The site on this anti-sigma factor antagonist from Allokutzneria poses a problem of mixed chemistry. Exposed aromatic and aliphatic side chains lie among backbone groups, hydroxyls and charges of both signs, so a binder must cover the nonpolar surface without leaving polar groups buried and unpaired. The starting design is an 82-residue minibinder that meets the site with two helices.

Target sequence: MSVDPLTVTARAEDDRWLVAFSGPVDLATRAPFTAALDRAAERGERAVVLDLTAVTFMGSTALWGLVRLHQRLREQNRDLRLVAAHDAVLLPLRVTGLDAEFAVTAP

Starting binder sequence: SEVEKILKKALKEAKIKRKIYKFLIKELKKLYKKTGSERIKEFIERYERELEEVEDDIEFLEKGIDYVKEREKKKKEKENNQ

Predicted complex (target, then binder):
Amino acid sequence: MSVDPLTVTARAEDDRWLVAFSGPVDLATRAPFTAALDRAAERGERAVVLDLTAVTFMGSTALWGLVRLHQRLREQNRDLRLVAAHDAVLLPLRVTGLDAEFAVTAP
Amino acid sequence: SEVEKILKKALKEAKIKRKIYKFLIKELKKLYKKTGSERIKEFIERYERELEEVEDDIEFLEKGIDYVKEREKKKKEKENNQ
């Protein structure tokens, strides 16, 4: 038995930093998730786009990390956009009211 | 101390995560009551398991802070007696 991994890919495209996640974001996978968000905040692109379409679970680490990233990017006059389609992401965002705080788009 | 400061920061973050999970579970239980959805129940059960881990982390951090404080108190008592 093994903990499902979180995989992260990232690339620059024009004035956007694009980060794609696959797998769960939970206590066990918090380190790679947090590192990816920190790296995005340290970049200089006008927008950060997080592709969450392959995320299978969004725990409190994910929600708290997104709130902190959003705040950091706003302080830098940079934008955050989330791409999401599945209830693993959309339901916790809706229940917390964070869907009103973030720019969330369908793929 | 630096160790105490690090532990207190980690404790603060763990307490935030606890609040988030408690809120999610509360709201999802309301939604489950309205819908009877097995999918919602799966969310609740998963979040409850994560909350249990966060509670364990909080207990561990609180004990660690107490240990560091006691060690520093004994160190100061030694210095004052010299």
């Amino acid at each position: 038995m093994s903990v499902d991994p979180l995989t992260v890919t990232a690339r620059a495209e024009d004035d956007r930093w694009l980060v794609a996640f696959s797998g769960p974001v939970d206590l066990a996978t918090r380190a790679p998730f947090t590192a990816a968000l920190d790296r995005a905040a340290e970049r200089g692109e006008r927008a950060v786009v997080l592709d969450l379409t392959a995320v299978t679970f969004m725990g409190s680490t994910a929600l708290w990390g997104l709130v902190r990233l959003h705040q950091r990017l706003r302080e830098q006059n940079r934008d955050l956009r989330l791409v999401a389609a599945h209830d693993a992401v959309l339901l916790p965002l809706r229940v917390t009211g964070l869907d009103a705080e973030f720019a969330v788009t369908a793929p | 101390s630096e160790v105490e400061k690090i532990l207190k920061k980690a404790l603060k973050e763990a307490k935030i995560k606890r609040k988030i999970y408690k809120f999610l579970i509360k709201e999802l239980k309301k939604l489950y009551k309205k819908t009877g959805s097995e999918r919602i129940k799966e969310f609740i059960e998963r979040y409850e398991r994560e909350l249990e881990e966060v509670e364990d982390d909080i207990e561990f951090l609180e004990k660690g802070i107490d240990y560091v404080k006691e060690r520093e108190k004994k160190k100061k008592e030694k210095e004052n007696n010299q």

All structures and outcomes here are computed rather than measured, with each change in binding reflecting how a structure prediction model rates that variant's interface. Target residues are labelled as such, and all others belong to the binder. The starting design is the first running best.

## Variant 1

I16->H/F23->L alters two helix 1 residues that rest against target W64 and T96, respectively. The modelled interface deteriorates sharply. Both replacements keep those partners, while R39, on helix 2, loses its salt bridge to target D87. A poorer nonpolar fit may be responsible, but the two mutations cannot be separated.

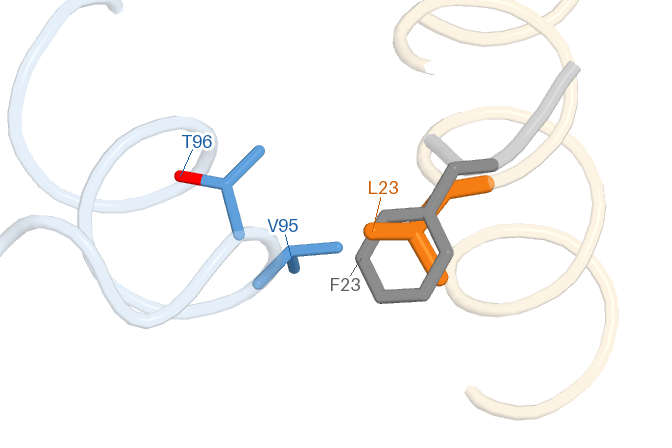
F23->L beside target V95 and T96, with the old side chain gray, the new one orange and target residues blue. Throughout, dashed lines are the polar contacts of just the one model drawn; a bond that most other predictions lack is treated as absent in the text.

## Variant 2

I16->T/F23->Q places polar side chains at the same contacts with target W64 and T96. Predicted binding is greatly reduced, and the model cannot place the binder with confidence. The loss of hydrophobic surface at one or both positions is a plausible cause.

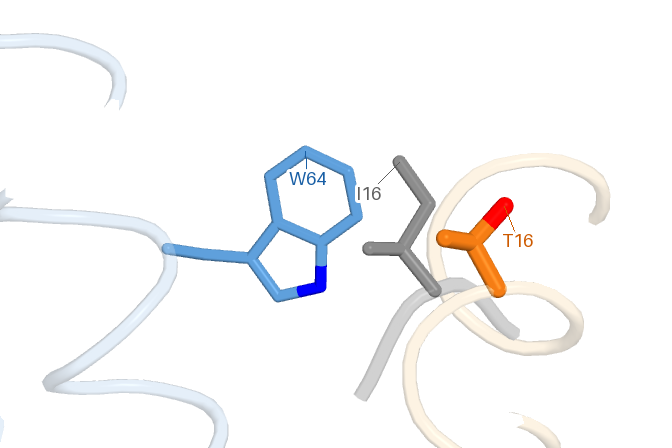
I16->T beside target W64.

## Variant 3

R46->K changes a helix 2 arginine that pairs with target D26 and lies against target F57. Predicted affinity is much lower. Lysine keeps the aromatic contact but loses the salt bridge; elsewhere, I20 leaves target W64 and Y21 gains a hydrogen bond to target S60. Positive charge alone apparently cannot reproduce the reach and geometry of arginine in this setting.

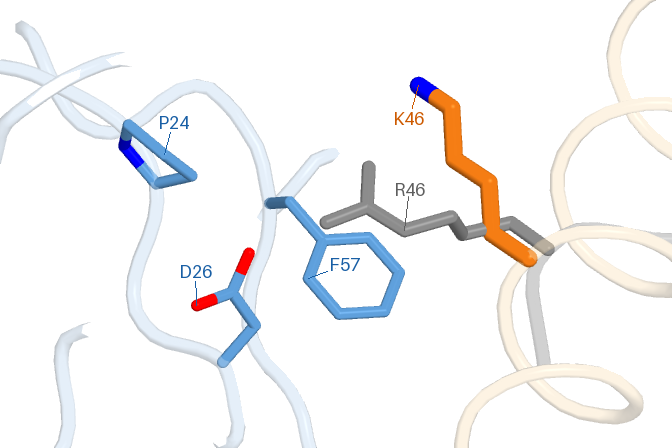
R46->K with target P24, D26 and F57.

## Variant 4

K17->S/I20->T/R46->V/E53->V spans both helices. K17 contacts target S60 and T61 near the like charge of target R30, and I20 touches target S60 and W64. R46 engages target D26 and F57, and E53 meets target L27.

Predicted binding is essentially unchanged, and the starting design is retained. S17 and T20 hydrogen-bond to target S60 and W64, respectively, while V46 touches target F57 and V53 target M1. E13 switches its salt bridge from target R68 to target R30. The new bonds and the relief of repulsion may offset the missing R46 salt bridge.

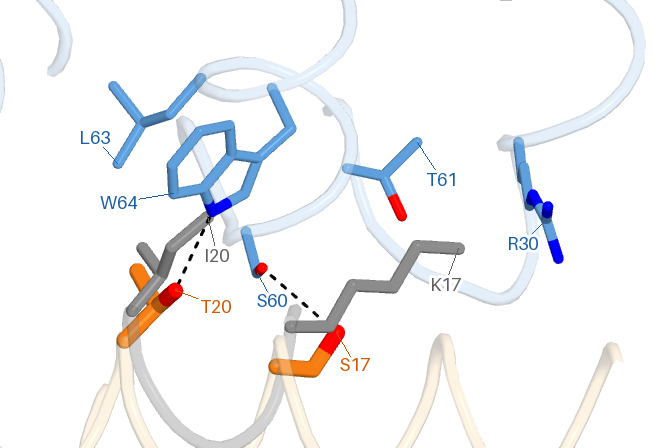
I20->T and K17->S with target R30, S60, T61, L63 and W64.

## Variant 5

In I20->H/F23->M, the original isoleucine contacts target S60 and W64, and the phenylalanine target T96. This variant is less likely to bind, by the model. H20 makes a backbone hydrogen bond to target S60, and both new residues touch target W64. However, position 23 leaves target T96, I16 leaves target W64 and E13 loses target R68, suggesting that the rearrangement costs more than it supplies.

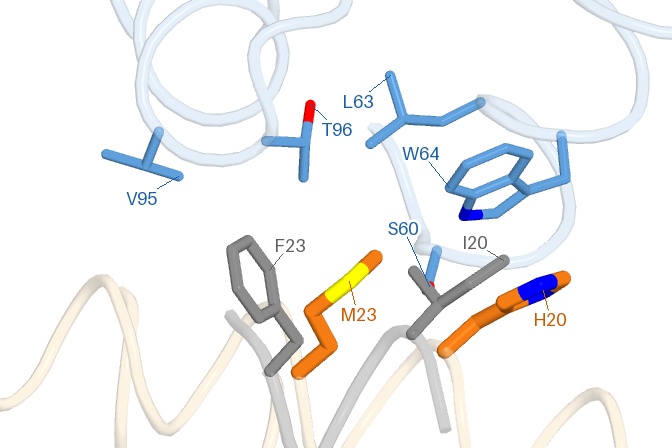
I20->H and F23->M with target S60, L63, W64, V95 and T96.

## Variant 6

R39->D/R46->W/Y47->Q/V54->I remodels helix 2. The arginines form salt bridges with target D87 and D26, Y47 contacts target F57 and hydrogen-bonds to the target M58 backbone, and V54 touches target L27. Predicted affinity falls steeply. No reliable arrangement emerges, so the cause is uncertain, although removing both salt bridges and putting an acid near target D87 are likely liabilities.

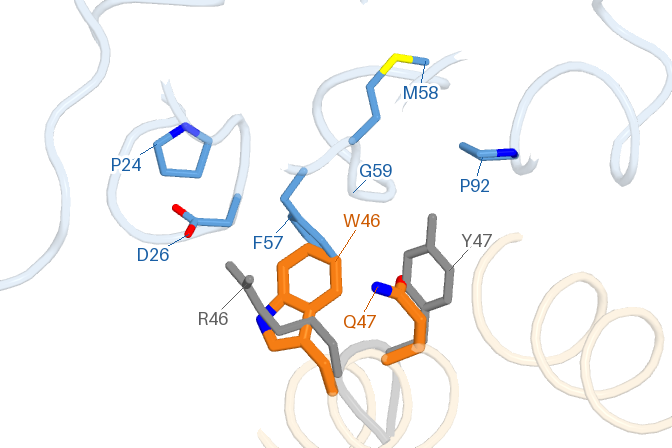
R46->W and Y47->Q, laid onto the earlier design's pose, with target D26, F57 and M58 among the neighbours.

## Variant 7

R39->V/E50->M replaces the partner of target D87 and a helix 2 glutamate that touches target D26, L27 and F57. That glutamate also hydrogen-bonds to the target L27 backbone. The modelled interface deteriorates severely, leaving the binder's position unresolved. Neither nonpolar replacement can make the original polar interactions, which may explain the result.

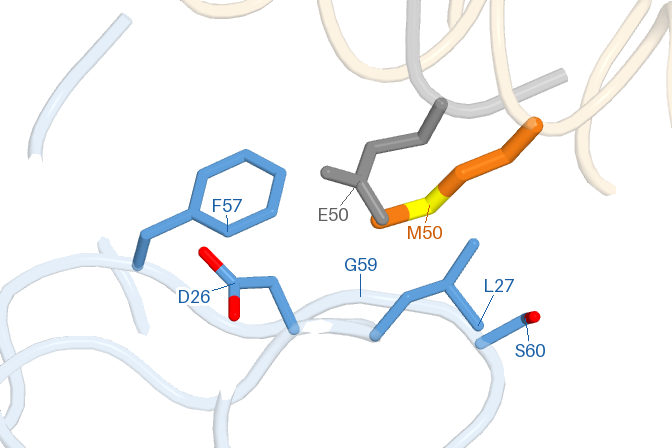
E50->M with target D26, L27, F57, G59 and S60.

## Variant 8

Y21->R/F23->L/L24->N/E50->K affects four contacts: Y21 with target G59 and S60, F23 with target T96, L24 with target L63, P92, V95 and T96, and E50 with target D26, L27 and F57. By the model, binding is far less likely, and no dependable complex is obtained. Asparagine probably suits the hydrophobic surroundings of L24 poorly, but any of the four mutations could contribute.

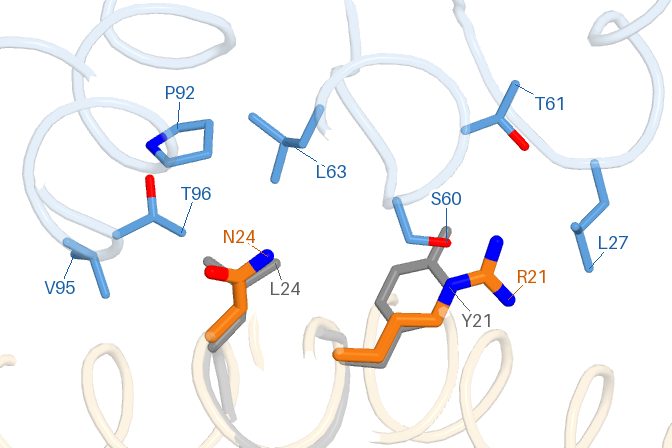
L24->N and Y21->R, laid onto the earlier design's pose, with target residues including S60, L63, P92, V95 and T96.

## Variant 9

E50->R alone reverses a charge that sits close to acidic target D26, where the glutamate bonds to the target L27 backbone. Predicted binding is strongly reduced. The model finds no convincing placement for the binder. Together with variants 7 and 8, this suggests that a compact hydrogen-bond acceptor matters more here than a charge complementary to target D26.

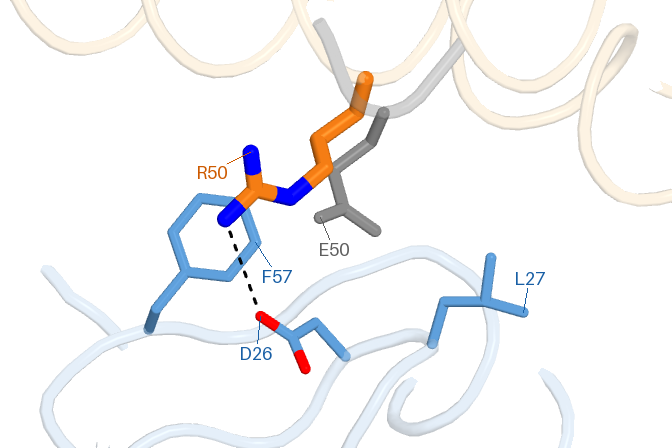
E50->R with target D26, L27 and F57.

## Variant 10

K17->D/L28->A changes the lysine that hydrogen-bonds to target T61 near target R30, and a helix 1 leucine resting on target L91. Predicted affinity is lower. D17 pairs with target R30 and bonds to target S60, but loses target T61. A28 touches target V95 instead of target L91, and F43 shifts from target D87 and A88 to target P92. Disturbed packing may outweigh the better charge match.

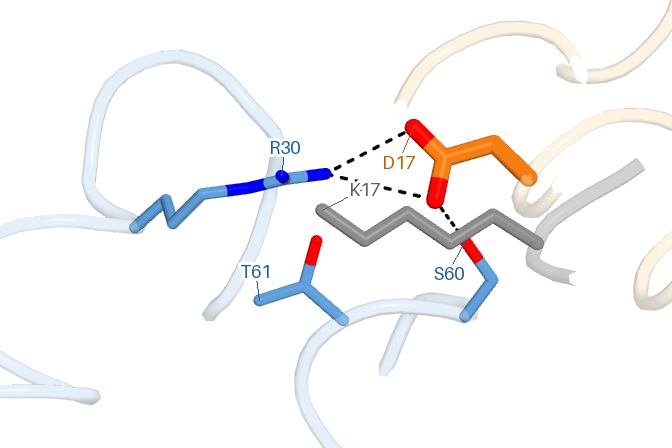
K17->D with target R30, S60 and T61.

## Variant 11

F43->Y adds a hydroxyl to a helix 2 ring lying against target D87, A88 and L91. The modelled interface deteriorates. Tyrosine gains a hydrogen bond to the target A88 backbone and keeps target A88 and L91 as neighbours, but loses target D87. The new bond may not repay the cost of removing water from the hydroxyl.

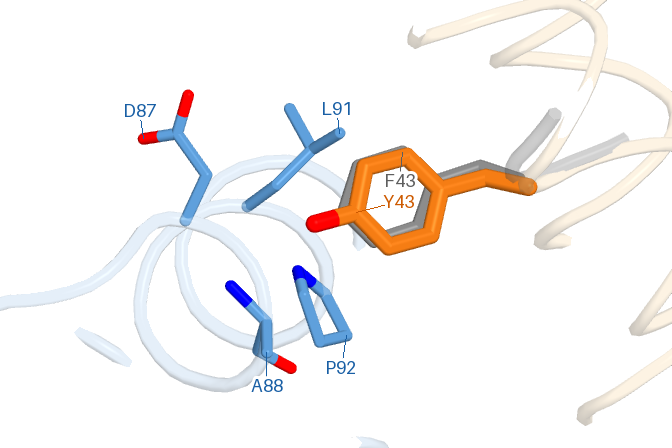
F43->Y with target D87, A88, L91 and P92.

## Variant 12

D57->F replaces a helix 2 aspartate that has no persistent contact with the target. Predicted binding is improved, and this variant becomes the running best. Binder F57 settles against target L27, which E50 and E53 release, while E53 gains a hydrogen bond to the target M1 backbone. Covering the leucine with a nonpolar ring probably accounts for the gain.

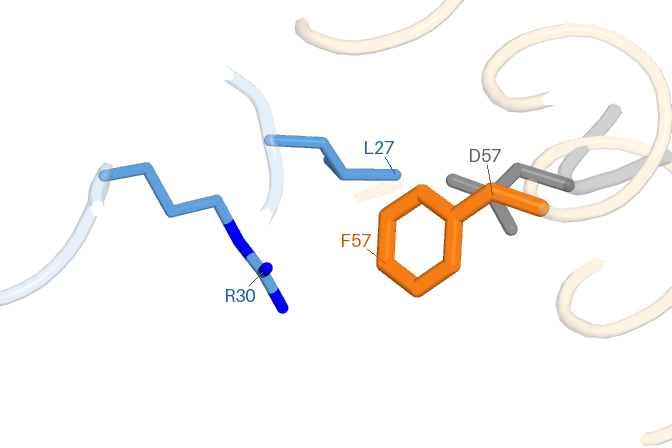
Binder D57->F with target L27 and R30.

## Variant 13

K17->E/Y21->A changes the lysine on target S60 and T61, and the tyrosine that covers target G59 and bonds to the target S60 backbone. Predicted affinity is higher, so both mutations join binder F57 in the running best.

E17 forms a salt bridge with target R30, hydrogen-bonds to target T61, makes a backbone hydrogen bond to target S60 and touches target W64. A21 only grazes target S60, while E50 now bonds to both the backbone and side chain of that serine and escapes the charge of target D26. The smaller residue may make room for E50, although neither mutation is tested alone.

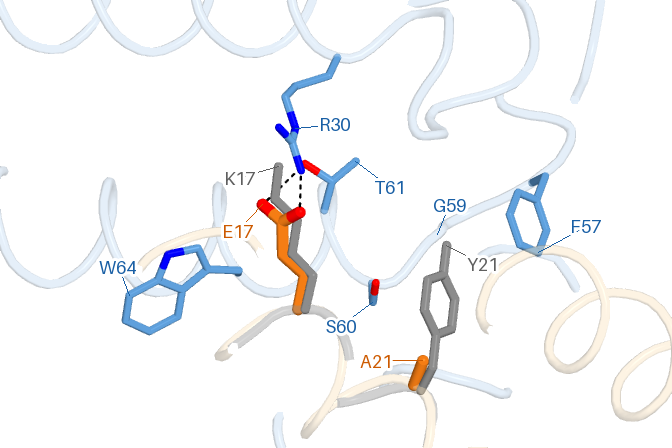
K17->E and Y21->A with target R30, F57, G59, S60, T61 and W64.

## Variant 14

I16->K puts a charged residue where isoleucine leans on target W64. The modelled interface is about as good as before, and the mutation is not kept. Lysine maintains the contact, plausibly through its methylene groups, so isoleucine itself appears dispensable.

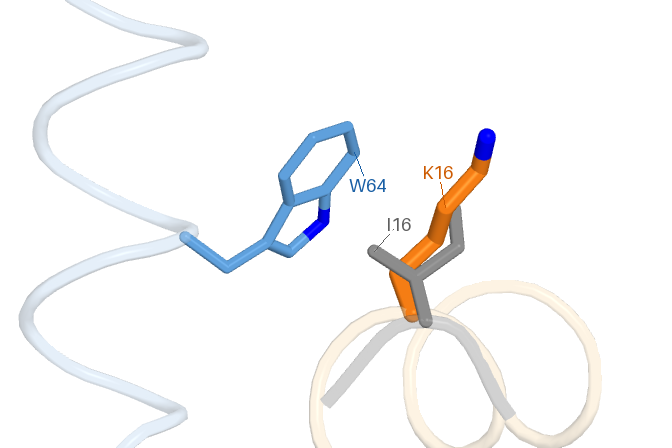
I16->K beside target W64.

## Variant 15

A10->D adds an acid at a helix 1 position with no consistent target partner. Predicted affinity stays about level, leaving the running best as it is. D10 makes only marginal contact with target R30, presumably too little to matter.

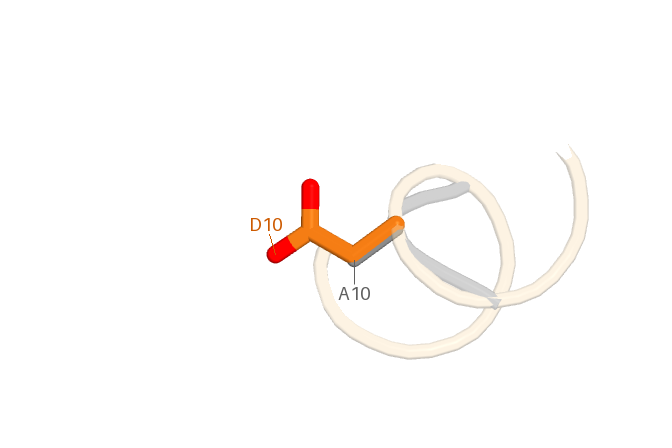
A10->D, with no target residue close enough to be drawn.

## Variant 16

A10->D/E13->D/E50->D/F57->D introduces four aspartates. Beforehand, A10 has no regular partner, E13 engages target W64 and R68, E50 contacts target F57, G59 and S60, and binder F57 covers target L27. The modelled interface improves, and all four mutations pass into the running best.

D10 remains unpaired, D13 keeps target W64 but loses target R68, and D50 preserves both hydrogen bonds to target S60. The restored D57 now touches target L27 and pairs with target R30, which E17 gives up. Shorter acids may let the helices seat differently, but no single mutation can be credited. The best residue at binder position 57 seems to depend on its neighbours.

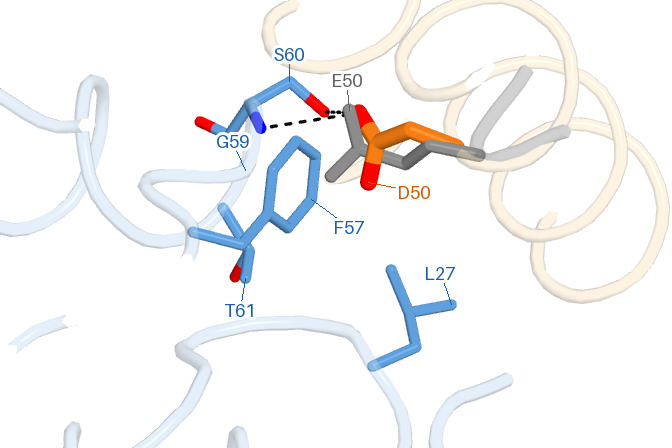
E50->D with target L27, F57, G59, S60 and T61.

## Variant 17

In I16->F/F23->H/R39->L/Y47->F, the first three original residues contact target W64, T96 and D87, respectively. Y47 lies along target F57, M58 and G59 and bonds to the target M58 backbone. The variant is much less likely to bind, by the model.

F16 retains target W64, but H23 and L39 scarcely reach the target. F47 keeps nonpolar contacts without the backbone bond, and R46 loses its salt bridge to target D26. The accumulated loss of polar anchors is a likely cause.

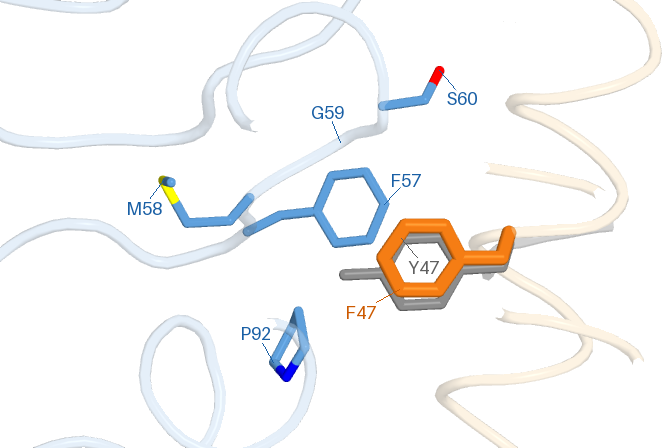
Y47->F with target F57, M58, G59, S60 and P92.

## Variant 18

E27->D/I40->S/Y47->F/E53->Q changes E27 on target V95, I40 at the fringe of target L91, and Y47 and E53, which bond to the backbones of target M58 and M1. Predicted binding is reduced.

D27 only brushes target V95, S40 has no stable partner, and Q53 moves to target L27. As in variant 17, F47 lacks the bond to target M58 and R46 loses target D26. The recurrence suggests that the tyrosine hydroxyl helps organize this region, although Y47->F is never isolated.

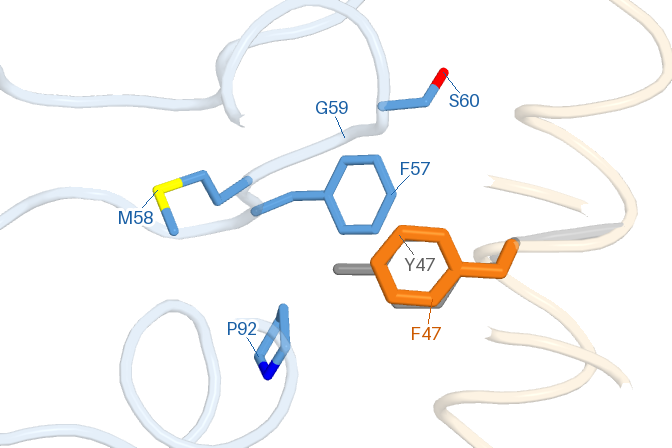
Y47->F among target F57, M58, G59, S60 and P92.

## The resulting design

Variant 16 is the best overall, with predicted binding greatly improved over the start. It carries A10->D/E13->D/K17->E/Y21->A/E50->D, with binder position 57 back at aspartate.

Final binder sequence: SEVEKILKKDLKDAKIERKIAKFLIKELKKLYKKTGSERIKEFIERYERDLEEVEDDIEFLEKGIDYVKEREKKKKEKENNQ

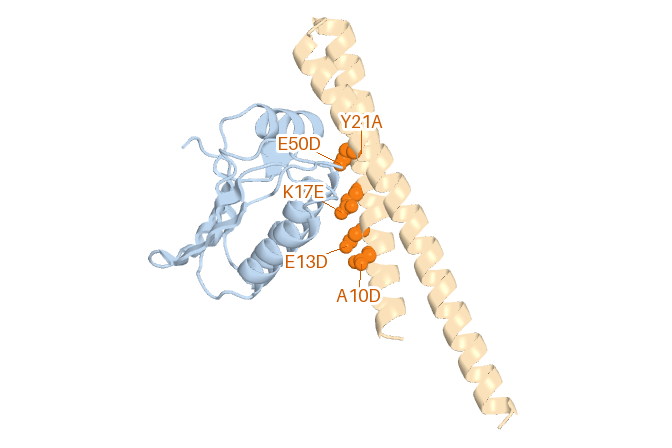
The final complex, with the target pale blue, the binder pale orange and side chains that differ from the start as orange spheres.

The predictions favor a hydrophobic face bordered by precisely placed polar groups. I16 and I20 cover target W64, while F23, L24, L28 and F43 cover the patch formed by target A88, L91, P92, V95 and T96. Position 16 tolerates lysine, whereas position 43 prefers phenylalanine to tyrosine. Around target S60 and T61, the favored combination is glutamate at 17, a small residue at 21 and an acid at 50. Tyrosine at 47 bonds to the target M58 backbone, and arginines at 39 and 46 pair with target D87 and D26. Binder position 57 can meet target L27 as phenylalanine or, in a suitable context, as an aspartate that also reaches target R30.

The clearest things to avoid, by the model, are arginine at 50, lysine at 46 and tyrosine at 43, each tested alone. Combined mutations argue more tentatively against replacing F23 or R39, making L24 polar, shortening L28 or removing the Y47 hydroxyl.